The target was a YfiR family protein from Sphingomonas: MDALKCGLGLISALALCWAPAAGADTGVATAVKATYLVKFAQYVAWPPSTFANPSAPINLCIVGRDPFGSGIDQAAKGERVDRHPIVVRRMASIDRNSPCHIAFVAGAVAAKALPAVEGAPILTVTDLSETRLHGLMQFDLRGGHIGFQIDDVAARRAGLDISSRLLAIAFSLTSRPAQ

The starting nanobody, numbered sequentially along its chain, was: QVQLQESGGGLVQAGGSLRLSCAASGNIDRADRMGWYRQAPGKERELVASIFFFGYKNYADSVKGRFTISRDNAKNTVYLQMNSLKPEDTAVYYCAAQNGGWFSLGPERPEDYRYWGQGTQVTVSS

Co-folded model of the target and the binder:
């Protein structure tokens, strides 16, 4: 398929060519992270009070900078946990009353957003390739592998129950000693 | 102990379709990666497609748009739907699995997989 070729001679005022975004190397990494975000929903239990009804959506909120574009919408298409469809939402800011179950927080907003939802039953996720700030989870790259860190103590304090299957594959885990 | 059993291979005319299945048994409940490799006579084993625990899919360039990998976690089974088959797709197809691995940005290699099936022959005639 001839993806994108400059041929807009009739509309040449800006001479814009739609080229692939710079950083094709990070395109795979970004797609994997989008897939992870959607799939995290299957391994986290939220307090029932965060759902208006048994079919209410699990809201995956992208707060601030959106590195995923349409890729995360495609990853979420048709995805559900039990009767809860996964719905992607985009917003410039977040607070404790935002209808978010997962919140990916990126860009300058992170420093304000993370404290604003501290202790709320919202799985906050950051990306260590872009910020030193920590959510309850953060994406991390080690030795060419894409994974994540989890603060399970903080997640439990926020009312979240993260499956032991997800905890077992984290690069770093803050948790209580095994019972 | 993980055992992988392939099925669905056979002879098909160019342009045809086949669906391969790979059933996993044993302690596979945390296989982070499952996939299909193929090996033609005199060639090295090459990746065809892989699917990670979270459903991320990876395809060799030569099969993109024609092959689809999928996974049924309830049955511990991975599938390869092969459409628009060409004579150059003729090979022994192997199912592979790996526990505990994370997604790697580098190329996937056969040595990154611990468990392998016995293989199933796919032959595409002109």
């Amino acid at each position: 398929m001839d993806a994108l070729k400059c041929g807009l001679g009739l509309i040449s005022a800006l001479a814009l060519c739609w080229a692939p975004a710079a950083g094709a190397d990070t395109g795979v990494a970004t797609a994997v992270k989008a897939t992870y975000l959607v799939k995290f929903a299957q391994y986290v239990a939220w307090p029932p009070s965060t759902f208006a009804n048994p079919s209410a959506p699990i809201n995956l909120c992208i707060v601030g900078r959106d590195p995923f574009g349409s890729g995360i919408d495609q990853a979420a298409k048709g995805e559900r946990v039990d009767r809860h469809p996964i719905v992607v939402r985009r917003m410039a800011s977040i607070d404790r009353n935002s209808p978010c179950h997962i919140a990916f927080v990126a860009g300058a907003v992170a420093a304000k957003a993370l404290p604003a939802v501290e202790g709320a039953p919202i799985l906050t996720v950051t990306d260590l390739s872009e910020t030193r700030l920590h959510g309850l989870m953060q994406f991390d790259l080690r030795g060419g592998h894409i994974g994540f860190q989890i603060d399970d103590v903080a997640a439990r304090r926020a009312g979240l129950d993260i499956s032991s299957r997800l905890l077992a594959i984290a690069f770093s885990l803050t948790s209580r000693p095994a019972q | 102990q993980v055992q992988l059993q392939e099925s669905g291979g056979g002879l098909v005319q160019a342009g045809g379709s086949l669906r391969l299945s790979c059933a996993a048994s044993g302690n596979i409940d945390r296989a982070d990666r499952m996939g299909w490799y193929r090996q033609a006579p005199g060639k090295e084993r090459e990746l065809v497609a892989s699917i990670f625990f979270f459903g991320y899919k990876n395809y060799a360039d030569s099969v993109k748009g024609r092959f689809t990998i999928s996974r049924d976690n309830a049955k511990n089974t991975v599938y390869l739907q092969m459409n628009s088959l060409k004579p150059e797709d003729t090979a022994v197809y192997y199912c592979a699995a790996q526990n505990g691995g994370w997604f790697s940005l580098g190329p996937e290699r056969p040595e990154d997989y611990r468990y392998w099936g016995q293989g199933t022959q796919v032959t595409v005639s002109s």

None of these binders was made or assayed, so every structure and outcome is a computed prediction.

## Mutant 1: Y56L

Binder Tyr56 in CDR2 had no assignable contacts, because the starting design could not be placed reliably on the target. With Y56L, the mutant ranked far higher and became the working design. Leu56 rested against the target's helical residues Val32, Thr35 and Tyr36, a patch that probably suited a compact hydrophobic side chain better than a long, polar-tipped ring.

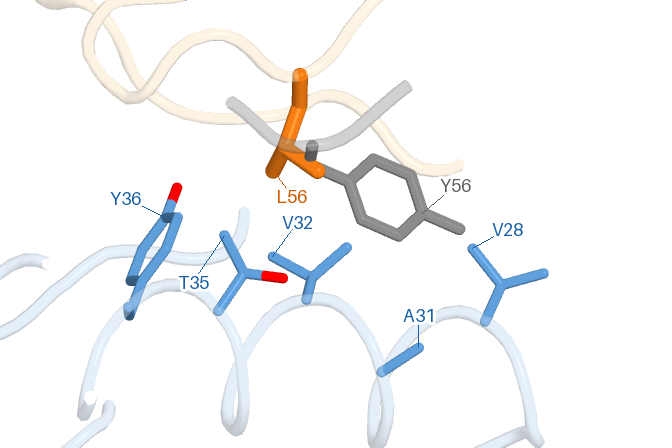
Y56L, with the old side chain gray, the new one orange and target residues, including Val32, Thr35 and Tyr36, blue. In every panel, a dashed line is a polar contact in that particular model; only those that persist from model to model count as bonds in the text.

## Mutant 2: D29R, F54G, L56F

These substitutions replaced CDR1 Asp29, which grazed target Arg165, and two CDR2 residues: Leu56 on its helical patch and Phe54, which contacted target Tyr36, Lys39, Phe40, Tyr43, Phe148 and Leu166. The mutant ranked far lower. No dependable pose remained. Removing the Phe54 ring was a plausible cause, though its effect was not isolated.

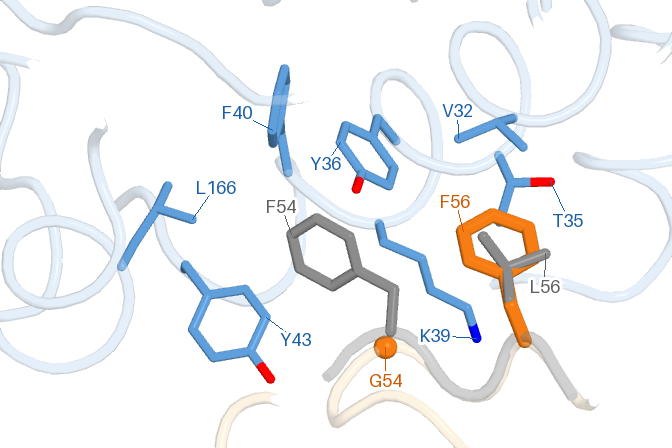
F54G and L56F overlaid on the earlier pose, near target Val32, Tyr36, Phe40 and Tyr43.

## Mutant 3: F53I

CDR2 Phe53 lay against target Tyr43, Arg165 and Ile169. F53I ranked higher and was carried forward. Ile53 contacted target Tyr36 and Ile169, while binder Phe54 lost touch with Leu166. The smaller, branched side chain may have fitted more easily between the helices.

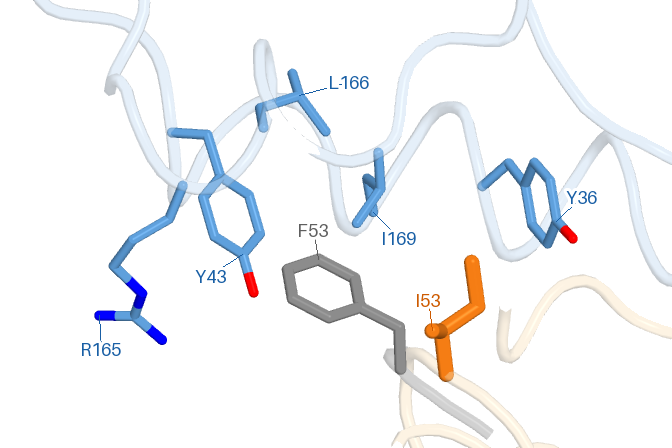
F53I among target Tyr36, Tyr43, Arg165 and Ile169.

## Mutant 4: L56K

L56K placed a charge where leucine covered target Val32, Thr35 and Tyr36. The result ranked far lower, and its position on the target became uncertain. Burying lysine against this uncharged patch would probably cost hydration without supplying a salt bridge.

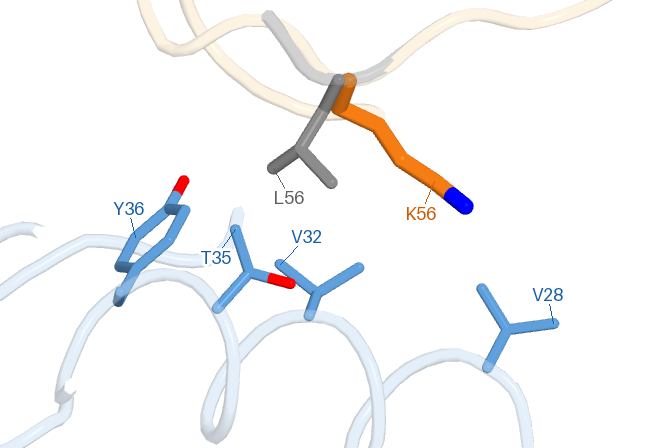
L56K overlaid on the earlier pose, beside target Val32, Thr35 and Tyr36.

## Mutant 5: I28T, D32G, F103Y

Neither Ile28 nor Asp32 in CDR1 touched the target consistently. CDR3 Phe103 contacted target Val28 and Val32, and its backbone hydrogen-bonded to Tyr36 and to the Ile146 main chain. Ranking higher, this triple mutant became the working design.

The pose shifted. Tyr103 kept both hydrogen bonds and lay against target Val32 and Tyr36, Thr28 brushed Arg165, and Gly32 made no lasting contact. Binder Arg30 gained packing and a hydrogen bond with target Ala168, and Phe52 met Tyr36 as Leu56 left it. The benefit may have come from this overall reseating, and no single substitution could be credited.

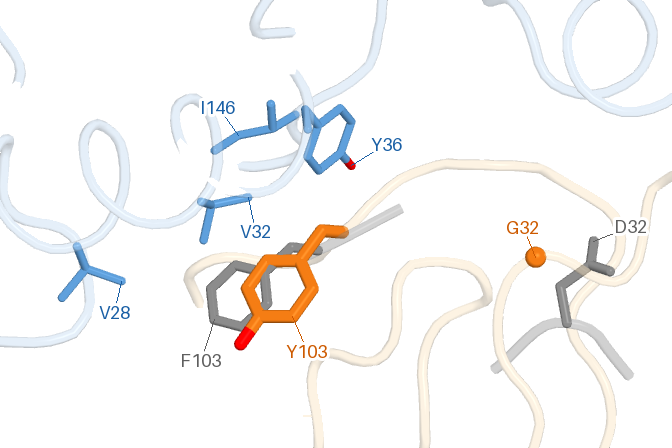
F103Y and D32G, with target Val28, Val32, Tyr36 and Ile146.

## Mutant 6: D29L

Binder Asp29 only skimmed target Arg165, Ala168 and Ile169. Exchanging it for leucine left the mutant ranked far lower. Leu29 merely brushed Ile169, and although binder Ile53 gained packing there, Tyr103 lost its hydrogen bond to target Tyr36. In this CDR1 context, leucine may have given up a favorable charge near Arg165 without finding a place to pack.

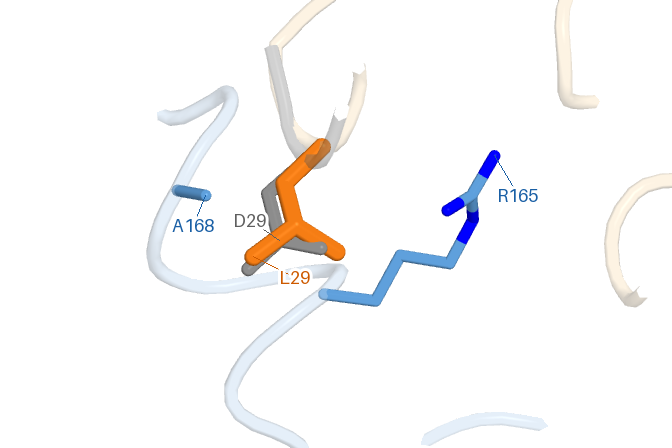
D29L near target Arg165 and Ala168.

## Mutant 7: D29R, R30S, L56V

Alongside the lightly engaged Asp29, this mutant replaced Arg30, bonded to the backbone of target Ala168, and Leu56, which covered target Val32 and Thr35. It ranked far lower. Arg29 hydrogen-bonded to target Ser164, but Ser30 lost the Ala168 bond and Val56 reached only Thr35. Binder Gly101 gained hydrogen bonds to target Tyr36 and Ile169, while Tyr103 let go of Tyr36. The two shortened side chains may have surrendered more than the new bonds repaid.

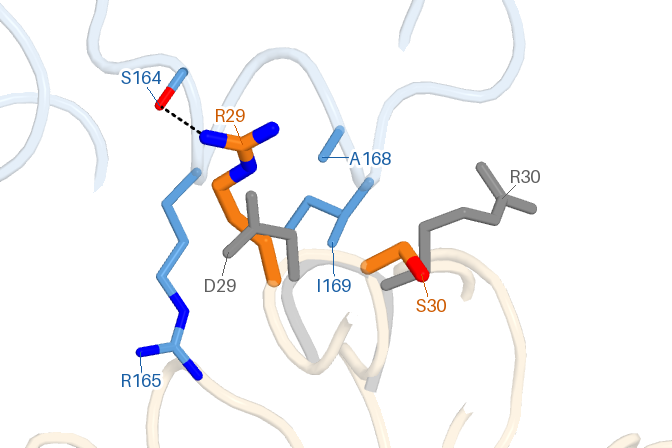
D29R and R30S beside target Ser164, Arg165, Ala168 and Ile169.

## Mutant 8: F52P, F54N, Y103W

Three aromatic binder residues changed, all of which touched target Tyr36: Phe52, the extensively packed Phe54, and Tyr103, which also bonded to target Ile146. The combination ranked far lower and yielded no reliable pose. Proline could have distorted CDR2, asparagine removed hydrophobic surface, and tryptophan added bulk, but their effects could not be separated.

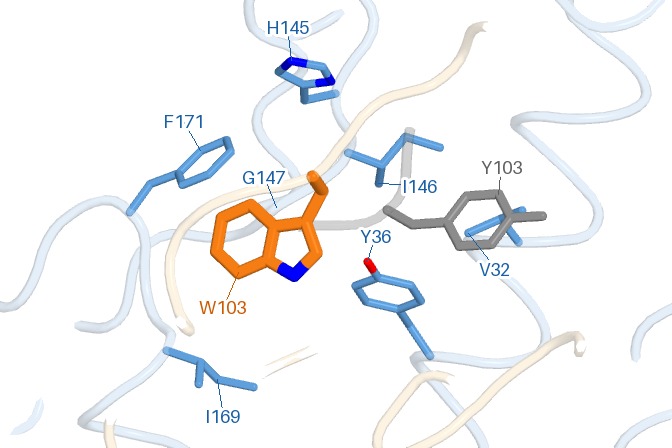
Y103W overlaid on the earlier pose, near target Val32, Tyr36, Ile146 and Phe171.

## Mutant 9: L105T

CDR3 Leu105 nestled against target Val28, Ala29, Gly144 and Ile146, with a main-chain hydrogen bond to Gly144. The threonine mutant ranked lower. Thr105 kept that bond and added another, but packed only against Ala29 and Ile146. Binder Phe54 also lost target Phe148, and Tyr103 lost its bond to Tyr36. Nonpolar coverage seemed to matter more here than an extra hydrogen bond.

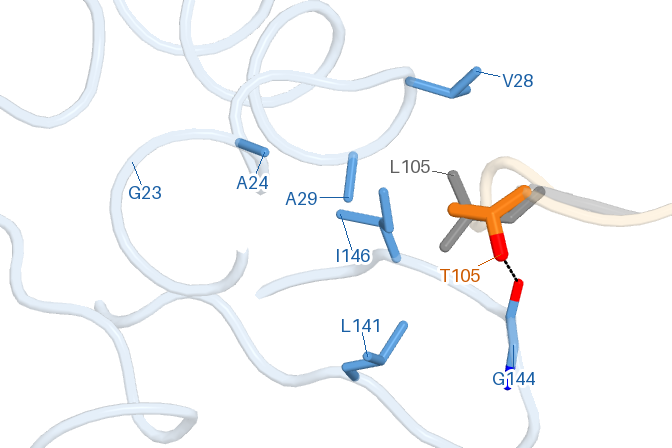
L105T with target Val28, Ala29, Gly144 and Ile146.

## Mutant 10: D29W

D29W put a large ring in place of the aspartate that skirted target Arg165, Ala168 and Ile169. This ranked far lower. Trp29 found no stable contact, and binder Ile53 traded target Arg165 for Ile169. The ring apparently offered nothing in return for the lost charge, though the contacts did not explain the size of the drop.

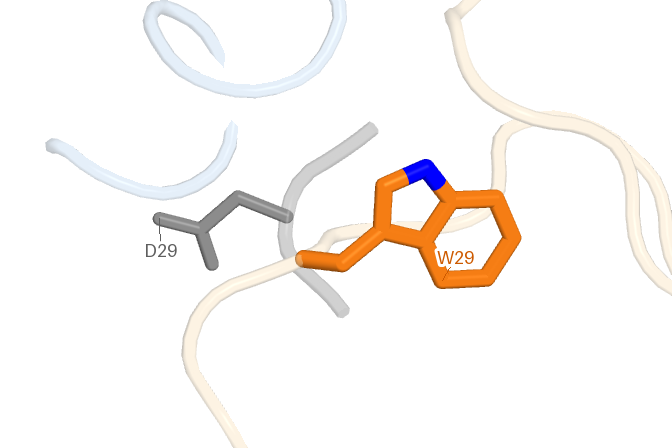
D29W, with the old binder overlaid on the new pose and no target residue near enough to draw.

## Mutant 11: A31L, L105I, G106I

CDR1 Ala31 grazed target Arg165, Gly106 in CDR3 grazed target Gly144, and Leu105 occupied the site beside Ile146. The mutant ranked about level with the working design, which was retained.

The Leu31 backbone bonded to Arg165. Ile105 kept its contacts with Gly144 and Ile146 but lost Val28 and Ala29, while Ile106 lay against target Gly144 and His145. Binder Gly101 and Ser104 gained hydrogen bonds, whereas Phe52, Ile53 and Phe54 each lost a contact. Gains and losses may have cancelled.

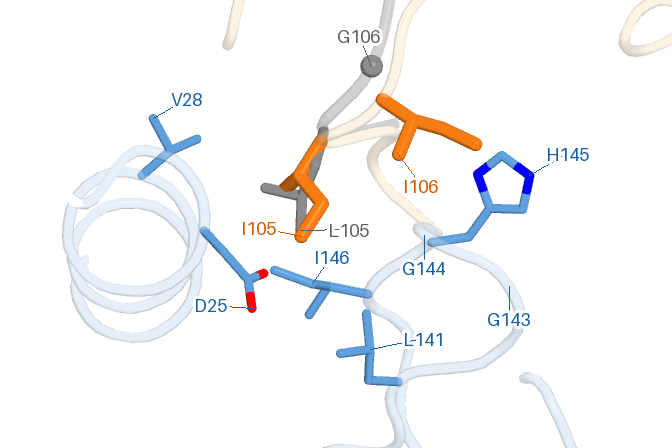
L105I and G106I near target Val28, Gly144, His145 and Ile146.

## Mutant 12: L105D

L105D introduced an acid where leucine bridged target Val28 and Ala29 to Gly144 and Ile146. The mutant ranked far lower. Asp105 touched only Val28, and the main-chain bond to Gly144 disappeared. New contacts elsewhere, including binder Asp29 with target Ser164, evidently did not offset the likely cost of a charge in this hydrophobic site.

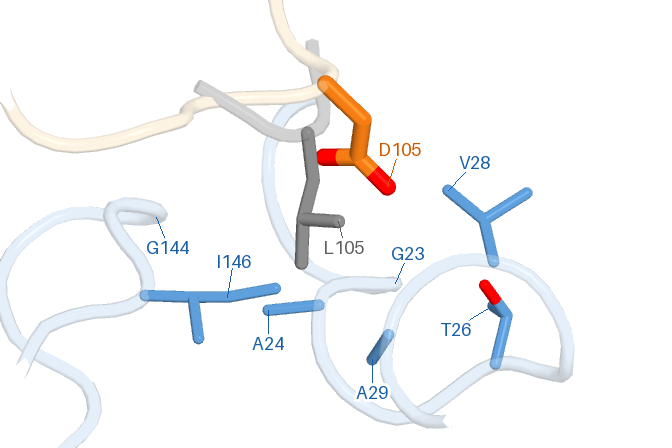
L105D beside target Val28, Ala29, Gly144 and Ile146.

## Mutant 13: A31V

Binder Ala31 made only glancing contact with target Arg165. A31V left the ranking essentially unchanged and was not kept. Val31 just brushed Arg165 and Ile169. Binder Gly101 gained its bonds to target Tyr36 and Ile169, but Phe54 and Tyr103 lost some packing, suggesting a rearrangement without net benefit.

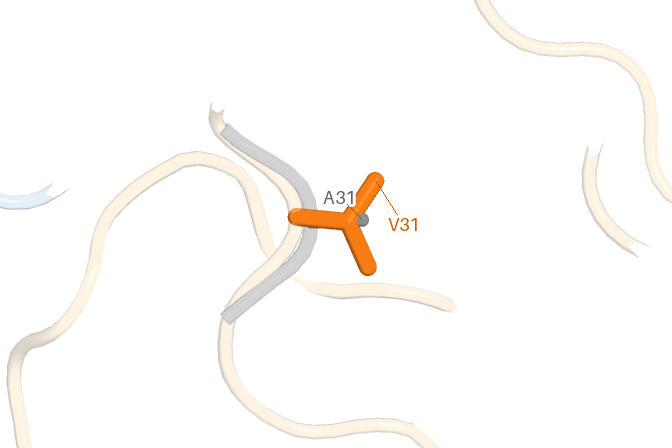
A31V, with no target residue close enough to be shown.

## Mutant 14: L105F

L105F enlarged the side chain lying against target Val28, Ala29, Gly144 and Ile146. It ranked lower. Phe105 retained all those neighbors and the Gly144 bond, so the contacts offered no explanation. A rigid ring may simply have fitted less comfortably than leucine.

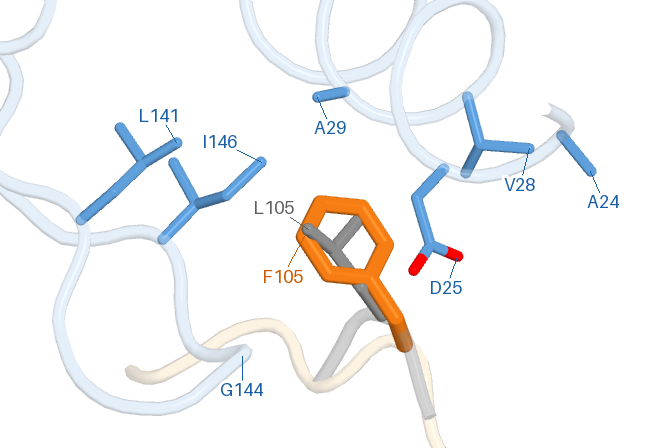
L105F among target Val28, Ala29, Gly144 and Ile146.

## Mutant 15: D29S, F54Y, G100K

Binder Asp29 and CDR3 Gly100 both lightly touched target Ile169, while Phe54 sat among target Tyr36, Phe40, Tyr43 and their neighbors. With all three replaced, the mutant ranked far lower and could not be positioned with confidence. A hydroxyl may have been unwelcome in the Phe54 pocket, although either other substitution could have been responsible.

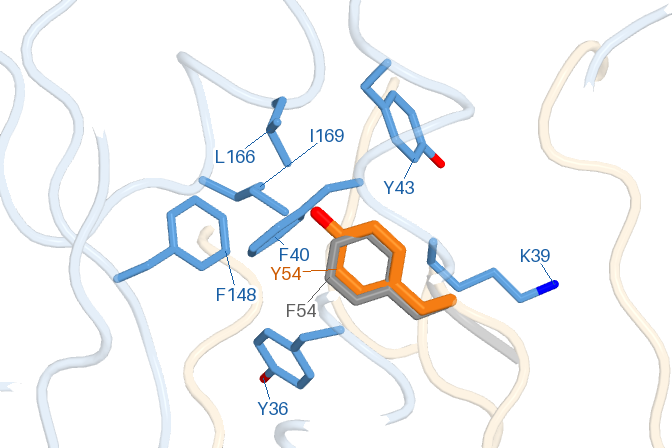
F54Y overlaid on the earlier pose, among target Tyr36, Lys39, Phe40, Tyr43 and Phe148.

## Mutant 16: A31R, F52M, F54N

These substitutions affected Ala31 near target Arg165, Phe52 on target Tyr36, and Phe54 in its aromatic pocket. The mutant ranked far lower, with no settled pose. Losing both rings probably undermined CDR2 packing, and Arg31 may have been repelled by Arg165.

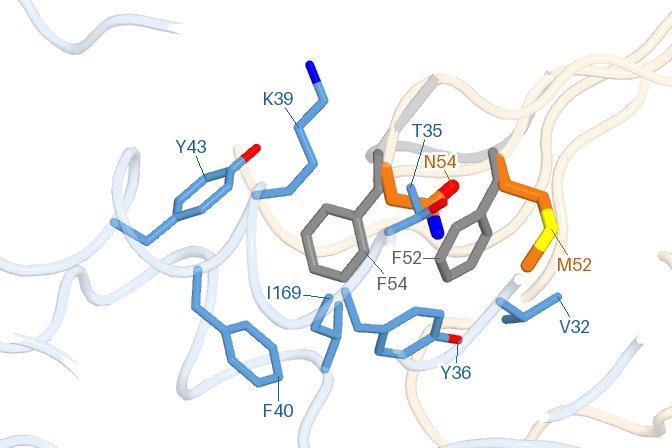
F54N and F52M overlaid on the earlier pose, near target Tyr36, Lys39, Phe40 and Tyr43.

## Mutant 17: D29L, A31I, R114D

Binder Asp29 and Ala31 both sat at the edge of target Arg165, and CDR3 Arg114 had no persistent target contact. This mutant ranked higher and replaced the working design.

Leu29 now packed against target Arg165 and Ala168, and the Ile31 backbone bonded to Arg165, while Asp114 stayed out of contact. Binder Ile53 gained target Ile169, Gly101 bonded to Tyr36 and Ile169, and Leu105 lost its packing on Gly144. Since D29L alone had ranked far lower, its effect depended on the accompanying substitutions. Ile31 may have helped seat CDR1, but a contribution from Asp114 could not be excluded.

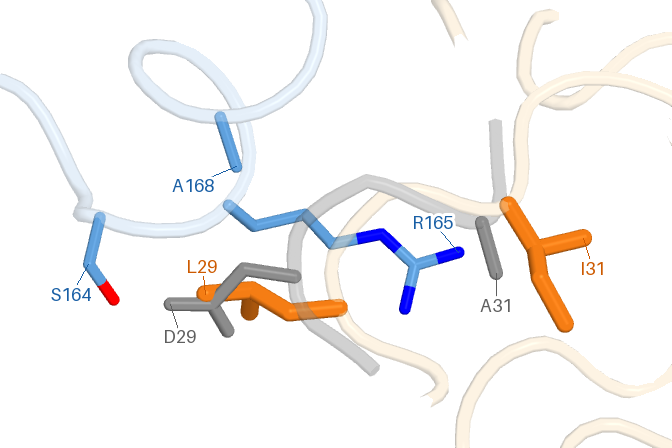
D29L and A31I beside target Ser164, Arg165 and Ala168.

## The final design

Mutant 17 was the best overall, ranking far higher than the start, with a confidently predicted interface. It carried I28T, D29L, A31I, D32G, F53I, Y56L, F103Y and R114D.

Its sequence was: QVQLQESGGGLVQAGGSLRLSCAASGNTLRIGRMGWYRQAPGKERELVASIFIFGLKNYADSVKGRFTISRDNAKNTVYLQMNSLKPEDTAVYYCAAQNGGWYSLGPERPEDYDYWGQGTQVTVSS

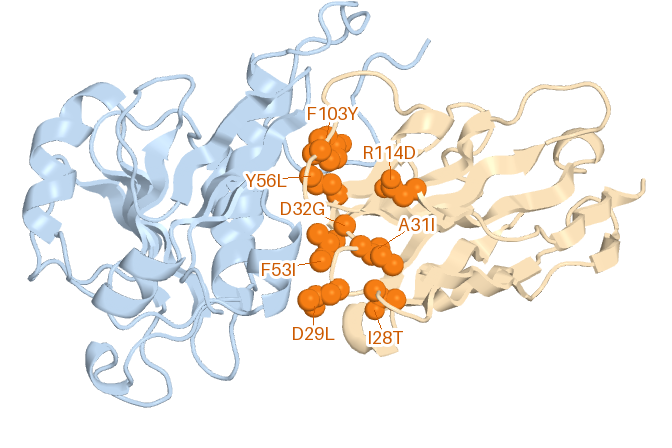
The final complex, with the target pale blue, the binder pale orange and side chains that differ from the start as orange spheres.

## What the predictions favored

The predictions favored hydrophobic CDR2 side chains against the target's helices: leucine at 56 on Val32 and Thr35, isoleucine at 53 on Arg165 and Ile169, and phenylalanines at 52 and 54 around Tyr36. Every mutant replacing Phe54 lost a reliable pose, though each carried other substitutions.

In CDR3, the favored arrangement combined backbone hydrogen bonds from Gly101, Tyr103 and Leu105 with nonpolar packing, including Trp102 on target His145 and Phe171. Leucine suited position 105 better than threonine, phenylalanine or aspartate. In CDR1, Arg30 held target Ala168, and Leu29 was favored only in the company of Ile31 and Asp114. Framework Asn76 bonded to target Arg165, while framework Arg71 remained near that like charge, a possible liability that went untested.

The predictions argued against lysine or tyrosine at 56, aspartate at 105, leucine or tryptophan alone at 29, and trading hydrophobic packing for extra hydrogen bonds.